The surface we are looking at has two halves. On one side are beta strands and their adjoining loops, and on the other is a helix that displays alanine, leucine and tyrosine among several glutamates. It belongs to an archaeal protein containing a HicB-like antitoxin domain, and our 88-residue minibinder covers it with its first and third helices.

Here is the target: MENKNYFLDIVINKEKLSDGKDIFVALCPSLDVASQGESVEEAIKNIKEAVELYLEEMPEAYEELEFTRSEMPTFSIIEVKRDGKVTNIVG

And here is the starting binder: SEELKKARELFLEAIILFEELIKAIKKAKRAIRKGASPEEIEEKKEDAIEKFDAFVEKLEEVEEGGNEHVAQQYYKIAKVLLEGLLAQ

In silico complex, binder last:
């Protein structure tokens, strides 16, 4: 097997805790792994560590990464409607 | 919107606890790699188990809040990570 690089998409959102402090949540959609940090840089570091640990313990998850590009990805943002779903009201 | 606000808060709390679990697992793996005493290794494994239990408890709240799929996905991930540690 040749050495292979995987480029994973990470989405980072700034959130606010109940005490008013900021937290940055990083999400890796390909693996359903999340992490957080007090800064964007910390959140990136933490999610990389979590992903690497997950792949170490679950090598089968590399199959999910075969859909990622082997080349430098292009990043884009689109706006989609978010207000049409009320699935979280049931409690 | 109060229900959505509560669901968001539960998710954020879960992510914080997940990070604590990751950190506990990495500390235990570091102790194993450095050849720490069996007592220190066991102590760090027990800390990871405690963090896992706290995370799972939070995931149960996430599930009850209407996010069953999200809770099941993170439980699977956390279980894989803990089982990998405990097999060492």

Nothing here is measured in an experiment; both the structures and the effects on binding are computational predictions.

At the outset, the binder's first helix runs from target Glu15, across the strand at Ala34 to Gln36, and on to Leu53 and Glu57. Its third helix lies over target Asp32 to Ala34 and the region around Tyr54. Each round makes one or two replacements in the best binder so far, which we call the reference.

## Round 1: Ile77Leu + Val80Leu

We begin on the third helix, where Ile77 rests against target Asp32 and Tyr54, and Val80 against Tyr54, Glu57 and Met58. Making both leucine is predicted to be tolerated, with no real gain, so the starting design remains the reference. Leu80 keeps the same partners, while Leu77 keeps only Tyr54. Contacts elsewhere come and go, and may roughly balance.

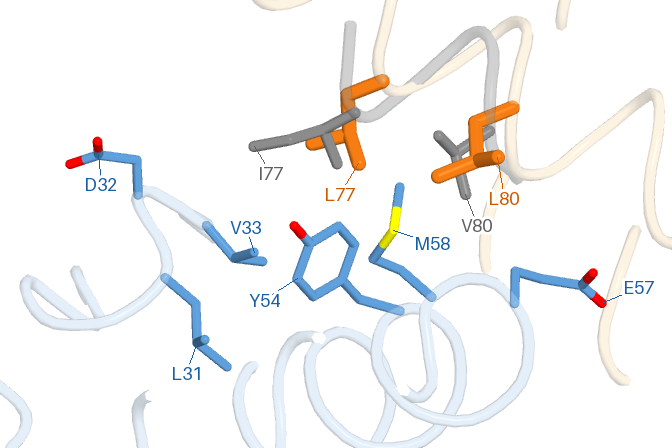
Ile77Leu + Val80Leu near target Asp32, Tyr54, Glu57 and Met58, with old side chains in gray, new ones in orange and target residues in blue. Dashes in these pictures mark polar contacts in a single prediction; only those that persist from model to model count as bonds in the text.

## Round 2: Leu12Lys + Ile16Arg

On the first helix, Leu12 touches target Glu15 and Ile16 touches target Leu17. Both become positively charged. The result is a large predicted loss, and we discard the pair. The calculation cannot place this binder reliably, so there are no new contacts to inspect. Perhaps this patch needs nonpolar partners, although we cannot separate the two replacements.

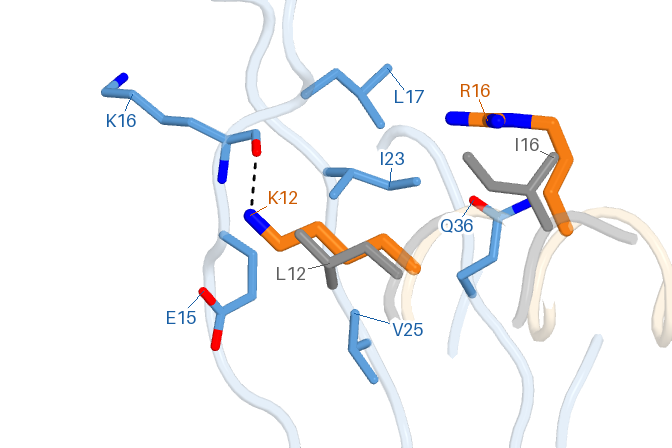
Leu12Lys + Ile16Arg beside target Glu15, Leu17 and Ile23.

## Round 3: Gln73Asn

Binder Gln73, on the third helix, only grazes target Asp32. Shortening it to asparagine is predicted to be harmless, and the reference stays. The new amide brushes Asp32 just as lightly, which suggests that neither side chain contributes much.

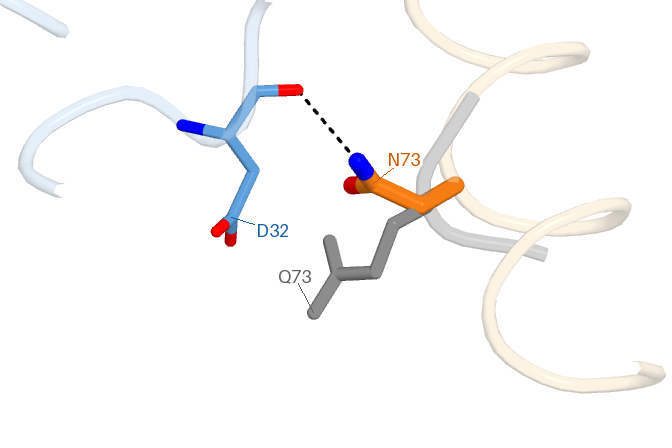
Gln73Asn next to target Asp32.

## Round 4: Glu9Asp + Tyr74Arg

Glu9, early in the first helix, scarcely reaches target Ser18, while Tyr74, on the third, lies against target Val33 and Ala34. With aspartate and arginine in their places, we get a far better predicted binder, and it becomes the reference.

Asp9 still only skims Ser18, but Arg74 makes a hydrogen bond to the backbone of target Asp32. Arginine is a good donor to a backbone carbonyl, and its charge suits an acidic neighborhood. That is a plausible explanation, but the two replacements arrive together and the gain belongs to the pair.

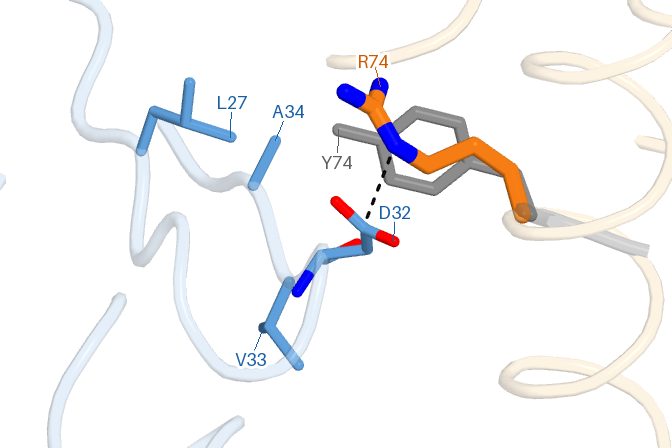
Tyr74Arg with target Leu27, Asp32, Val33 and Ala34.

## Round 5: Lys26Phe

Further along the first helix, Lys26 forms a salt bridge with target Glu49. Phenylalanine here is strongly disfavored by the calculation, so we keep lysine. No dependable arrangement of the complex emerges. A likely reason is that an aromatic ring offers nothing to balance the glutamate's charge.

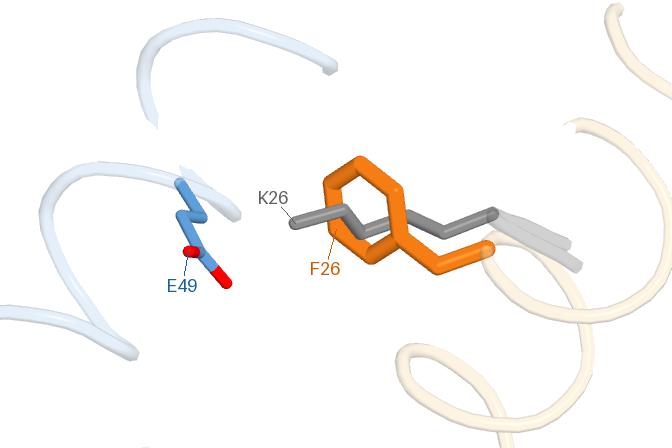
Lys26Phe beside target Glu49.

## Round 6: Arg74Phe + Ile77Leu

Now phenylalanine replaces Arg74, which bonds to the backbone of target Asp32, and leucine replaces Ile77, which contacts target Asp32, Val33 and Tyr54. This is predicted to be very damaging and is not carried forward.

Phe74 leans on Ala34 but cannot donate the hydrogen bond, and Leu77 loses Asp32. Binder Arg8 also loses its bond to the backbone of target Lys16. Since Ile77Leu is part of a tolerated pair in round 1, suspicion falls mainly on removing the arginine.

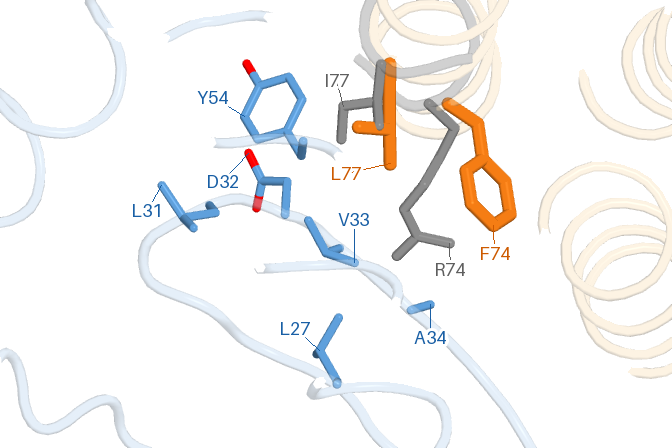
Arg74Phe + Ile77Leu among target Asp32, Val33, Ala34 and Tyr54.

## Round 7: Leu12Ile

In the current reference, Leu12 sits against target Glu15 and Leu17. Its isomer, isoleucine, brings neither a predicted gain nor a loss, and leucine stays. Ile12 trades Leu17 for target Ile23, and binder Ile16 also lets go of Leu17. The patch seems to accept more than one nonpolar arrangement.

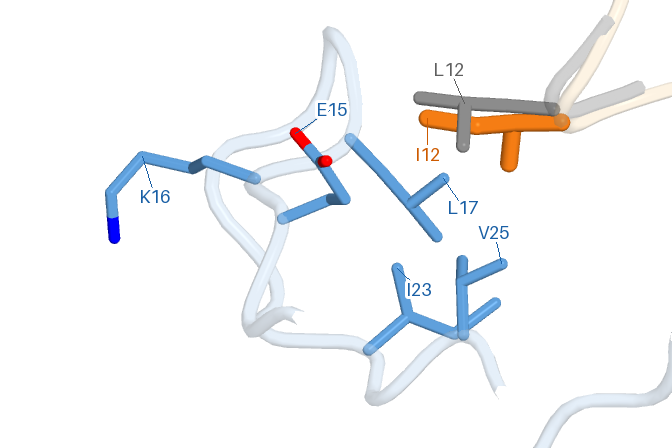
Leu12Ile near target Glu15, Leu17 and Ile23.

## Round 8: Ile15Gln

Ile15, on the first helix, spans target Ala34, Ser35 and Gln36. Glutamine makes a poorer predicted binder, and we set it aside. Of the three partners it retains only Gln36, though binder Leu12 picks up target Ile23. A branched hydrocarbon probably covers this strand better than a flexible polar chain does.

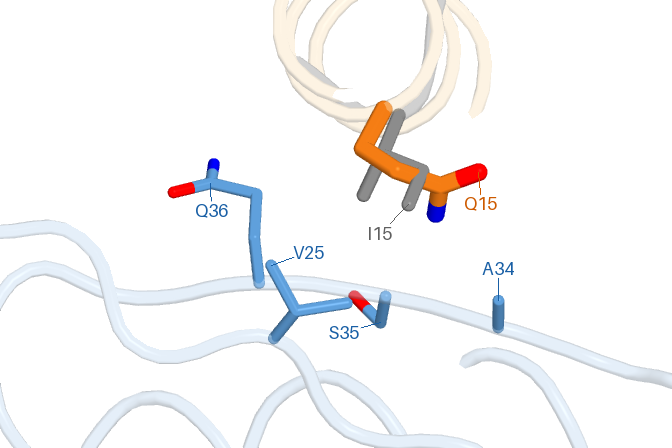
Ile15Gln with target Val25, Ala34, Ser35 and Gln36.

## Round 9: Lys26Arg + Leu81Met

Both of these positions face the target's helix: Lys26 pairs with its Glu49, and Leu81 meets its Leu53 and Tyr54. Arginine and methionine together are predicted to be harmful, leaving the reference unchanged.

The contacts do not explain this. Arg26 keeps the salt bridge and lies against Glu49, Met81 keeps both partners, and binder Lys29 even adds a salt bridge to target Glu56.

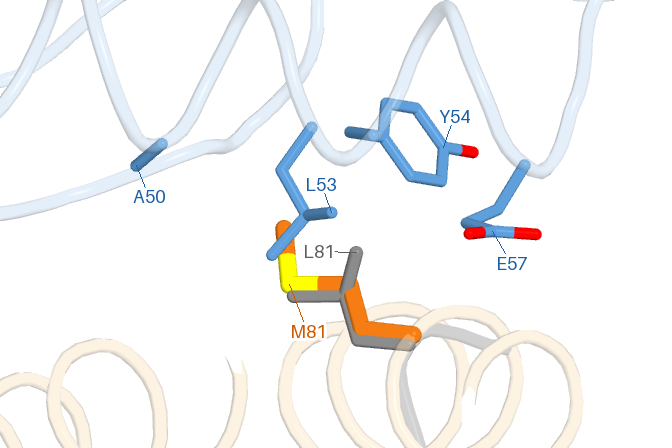
Leu81Met beside target Leu53, Tyr54 and Glu57.

## Round 10: Gln73Tyr

We return to Gln73, with its faint touch on target Asp32, and try tyrosine. The calculation disfavors it, so glutamine remains. The ring makes fuller contact with Asp32, and binder Ile15 gains target Val25. More contact need not help, and one possibility is that the ring shields the aspartate from water without compensating for it.

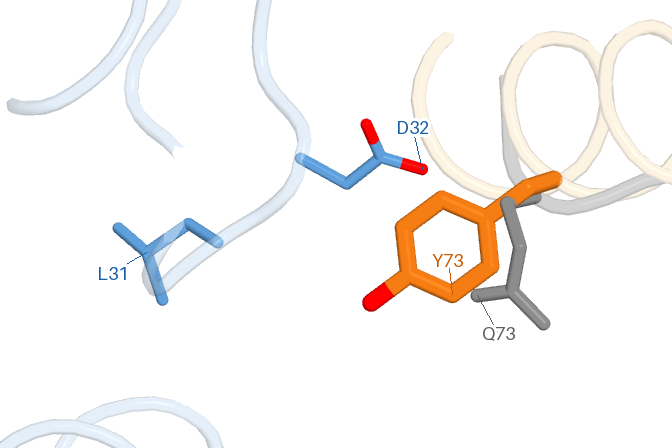
Gln73Tyr near target Leu31 and Asp32.

## Round 11: Lys27Glu

Here we reverse the charge of Lys27, a first-helix residue with no lasting contact to the target. The predicted effect is neutral, and the reference holds. Glu27 finds no partner either, which probably explains the indifference, although binder Ile16 does lose touch with target Ile23.

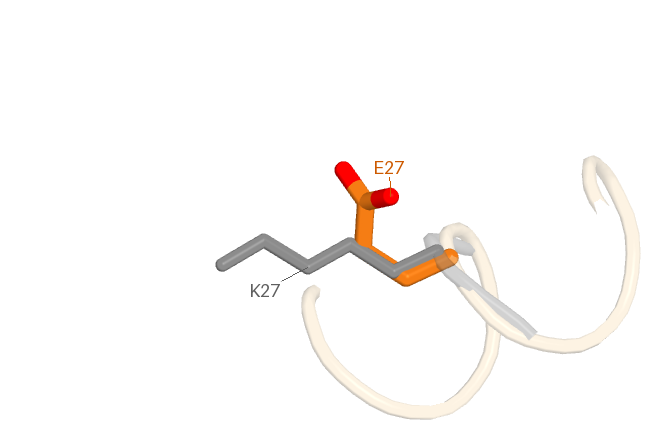
Lys27Glu, with no target residue near enough to draw.

## Round 12: Glu13Val

Glu13, also on the first helix, just brushes target Ser18. Valine is predicted to be tolerated, but offers no advantage and is not adopted. It has no consistent target contact, so that light touch seems dispensable.

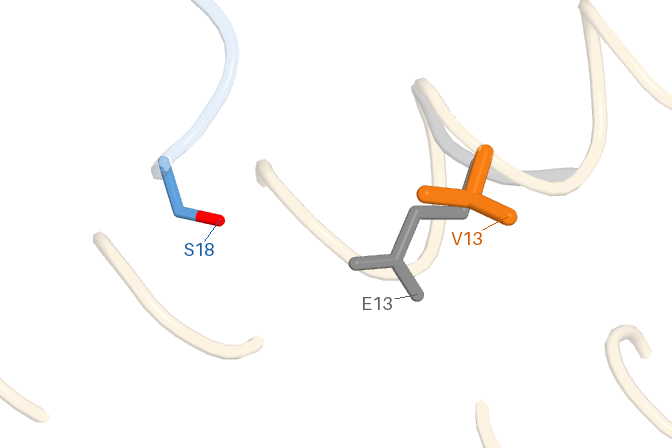
Glu13Val with target Ser18.

## Round 13: Glu19Thr

In the middle of the first helix, Glu19 hydrogen bonds to target Ser35 and rests on target Asn46. Replacing it with threonine is predicted to be advantageous, and this design takes over as the reference.

Thr19 preserves both interactions and adds contact with target Gln36. Its hydroxyl can serve the serine, while its compact, uncharged shape may fit better where the target's strand and helix meet.

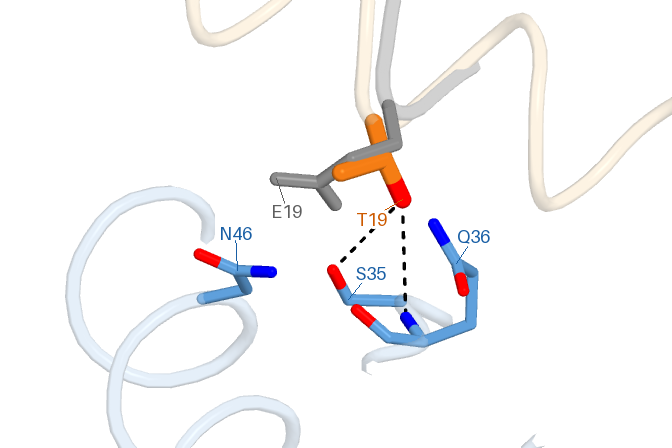
Glu19Thr among target Ser35, Gln36 and Asn46.

## Round 14: Lys29Arg + Val80Leu

Lys29 lies along target Leu53 and forms a salt bridge with Glu57, while Val80 contacts target Tyr54, Glu57 and Met58. Enlarging them to arginine and leucine gives a predicted loss, and neither is kept.

All those contacts survive, and Arg29 adds a salt bridge to target Glu56, so the cause is not evident. Round 1 hints that Leu80 can be accommodated, but neither replacement is tested alone.

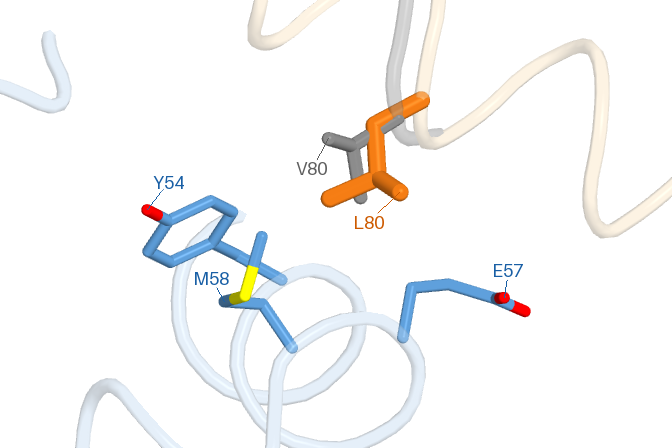
Val80Leu against target Tyr54, Glu57 and Met58.

## Round 15: Glu13Gln

In this reference, binder Glu13 has no persistent partner on the target. Removing its charge with glutamine is predicted to be harmless, and we stay with glutamate. Gln13 likewise remains out of the interface. Target Leu53 exchanges binder Ile25 for Lys26 as a neighbor, apparently an even trade.

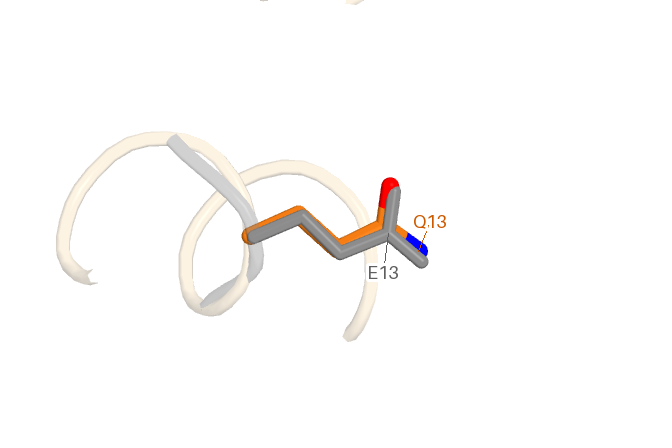
Glu13Gln, with no target residue in drawing range.

## Round 16: Thr19Leu

Thr19 bonds to target Ser35 and touches Gln36 and Asn46. With leucine there, the design is a much poorer predicted binder, so threonine stays. Leu19 still reaches Gln36 and Asn46, but the hydrogen bond is gone. Glutamate and threonine both supply that bond, which suggests that Ser35 needs a polar partner, though leucine's shape may also matter.

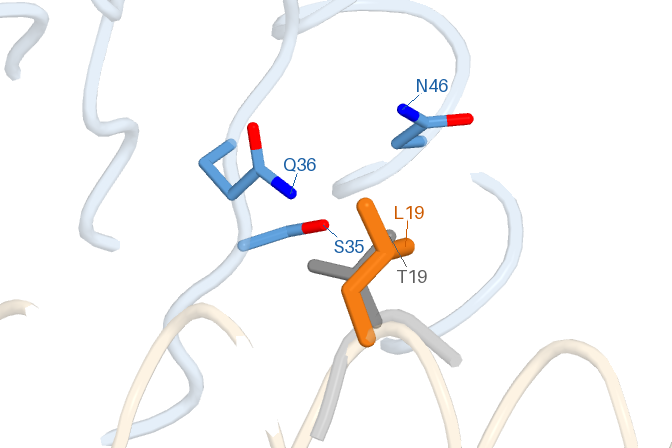
Thr19Leu beside target Ser35, Gln36 and Asn46.

## Round 17: Phe18Leu + Ile22Trp

On the first helix, Phe18 now makes only glancing contact with target Val33, Ala34 and Ala50, and Ile22 sits on Ala50. We shrink one to leucine and enlarge the other to tryptophan. The calculation neither favors nor disfavors the pair, and the reference stands.

Leu18 settles on Ala34, and Trp22 keeps Ala50 while bonding to the Ala34 backbone. Binder Asp9 also engages target Leu17 and Ser18. These gains may be offset as binder Ile15, Ile16 and Val80 lose target Ala34, Leu17 and Tyr54, respectively.

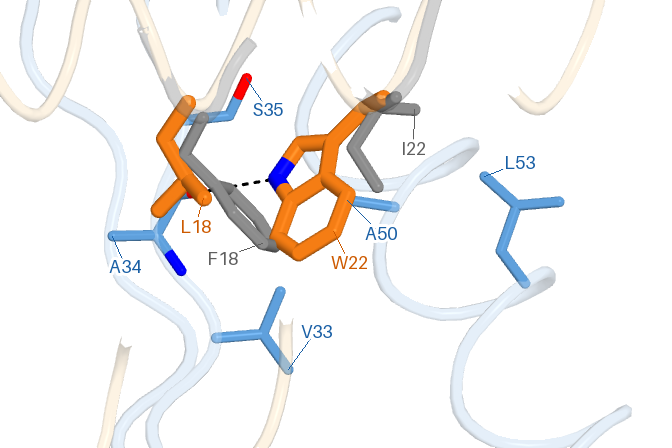
Phe18Leu + Ile22Trp near target Val33, Ala34 and Ala50.

## What this target wants

The best design overall comes from round 13 and carries Glu9Asp + Glu19Thr + Tyr74Arg. It is a far better predicted binder than the start, with a confidently modelled interface.

Here is its sequence: SEELKKARDLFLEAIILFTELIKAIKKAKRAIRKGASPEEIEEKKEDAIEKFDAFVEKLEEVEEGGNEHVAQQRYKIAKVLLEGLLAQ

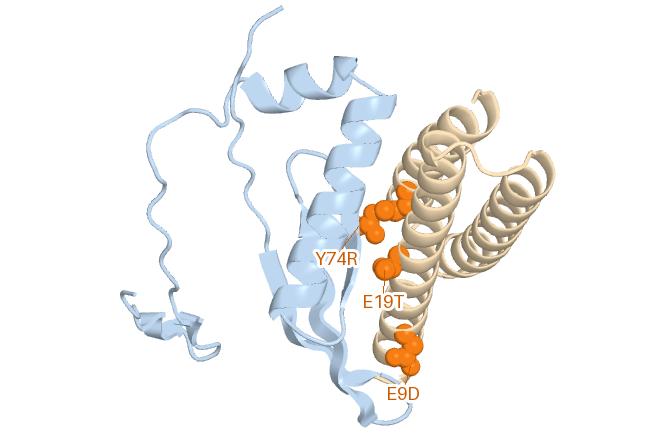
The whole final complex, with the target in pale blue, the binder in pale orange and side chains that differ from the start as orange spheres.

So what do the predictions favor? First, they favor nonpolar cover on both halves of the site. Binder Leu12, Ile15 and Ile16 lie over the strands, while Ile22, Ile25, Ile77, Val80 and Leu81 cover the target's helix around Ala50, Leu53 and Tyr54. Some nonpolar exchanges are tolerated, but none of those tried brings a predicted gain.

Second, they favor well-placed polar groups. Binder position 19 does best with a small hydrogen-bonding side chain, threonine, facing target Ser35. Binder Arg8, Lys26 and Lys29 supply positive charges for target Glu15, Glu49 and Glu57. Arginine also appears preferable to an aromatic ring at binder position 74, although that evidence comes from paired replacements, and its bond to target Asp32 is not among the final model's main contacts.

As for what to avoid in the binder, the predictions argue against positive charges at 12 and 16 together, glutamine at 15, leucine at 19, phenylalanine at 26 and tyrosine at 73. Even the conservative pairs Lys26Arg + Leu81Met and Lys29Arg + Val80Leu are disfavored, despite each gaining a salt bridge. The freedom to vary seems greatest at binder positions 13 and 27, which have little or no contact with the target.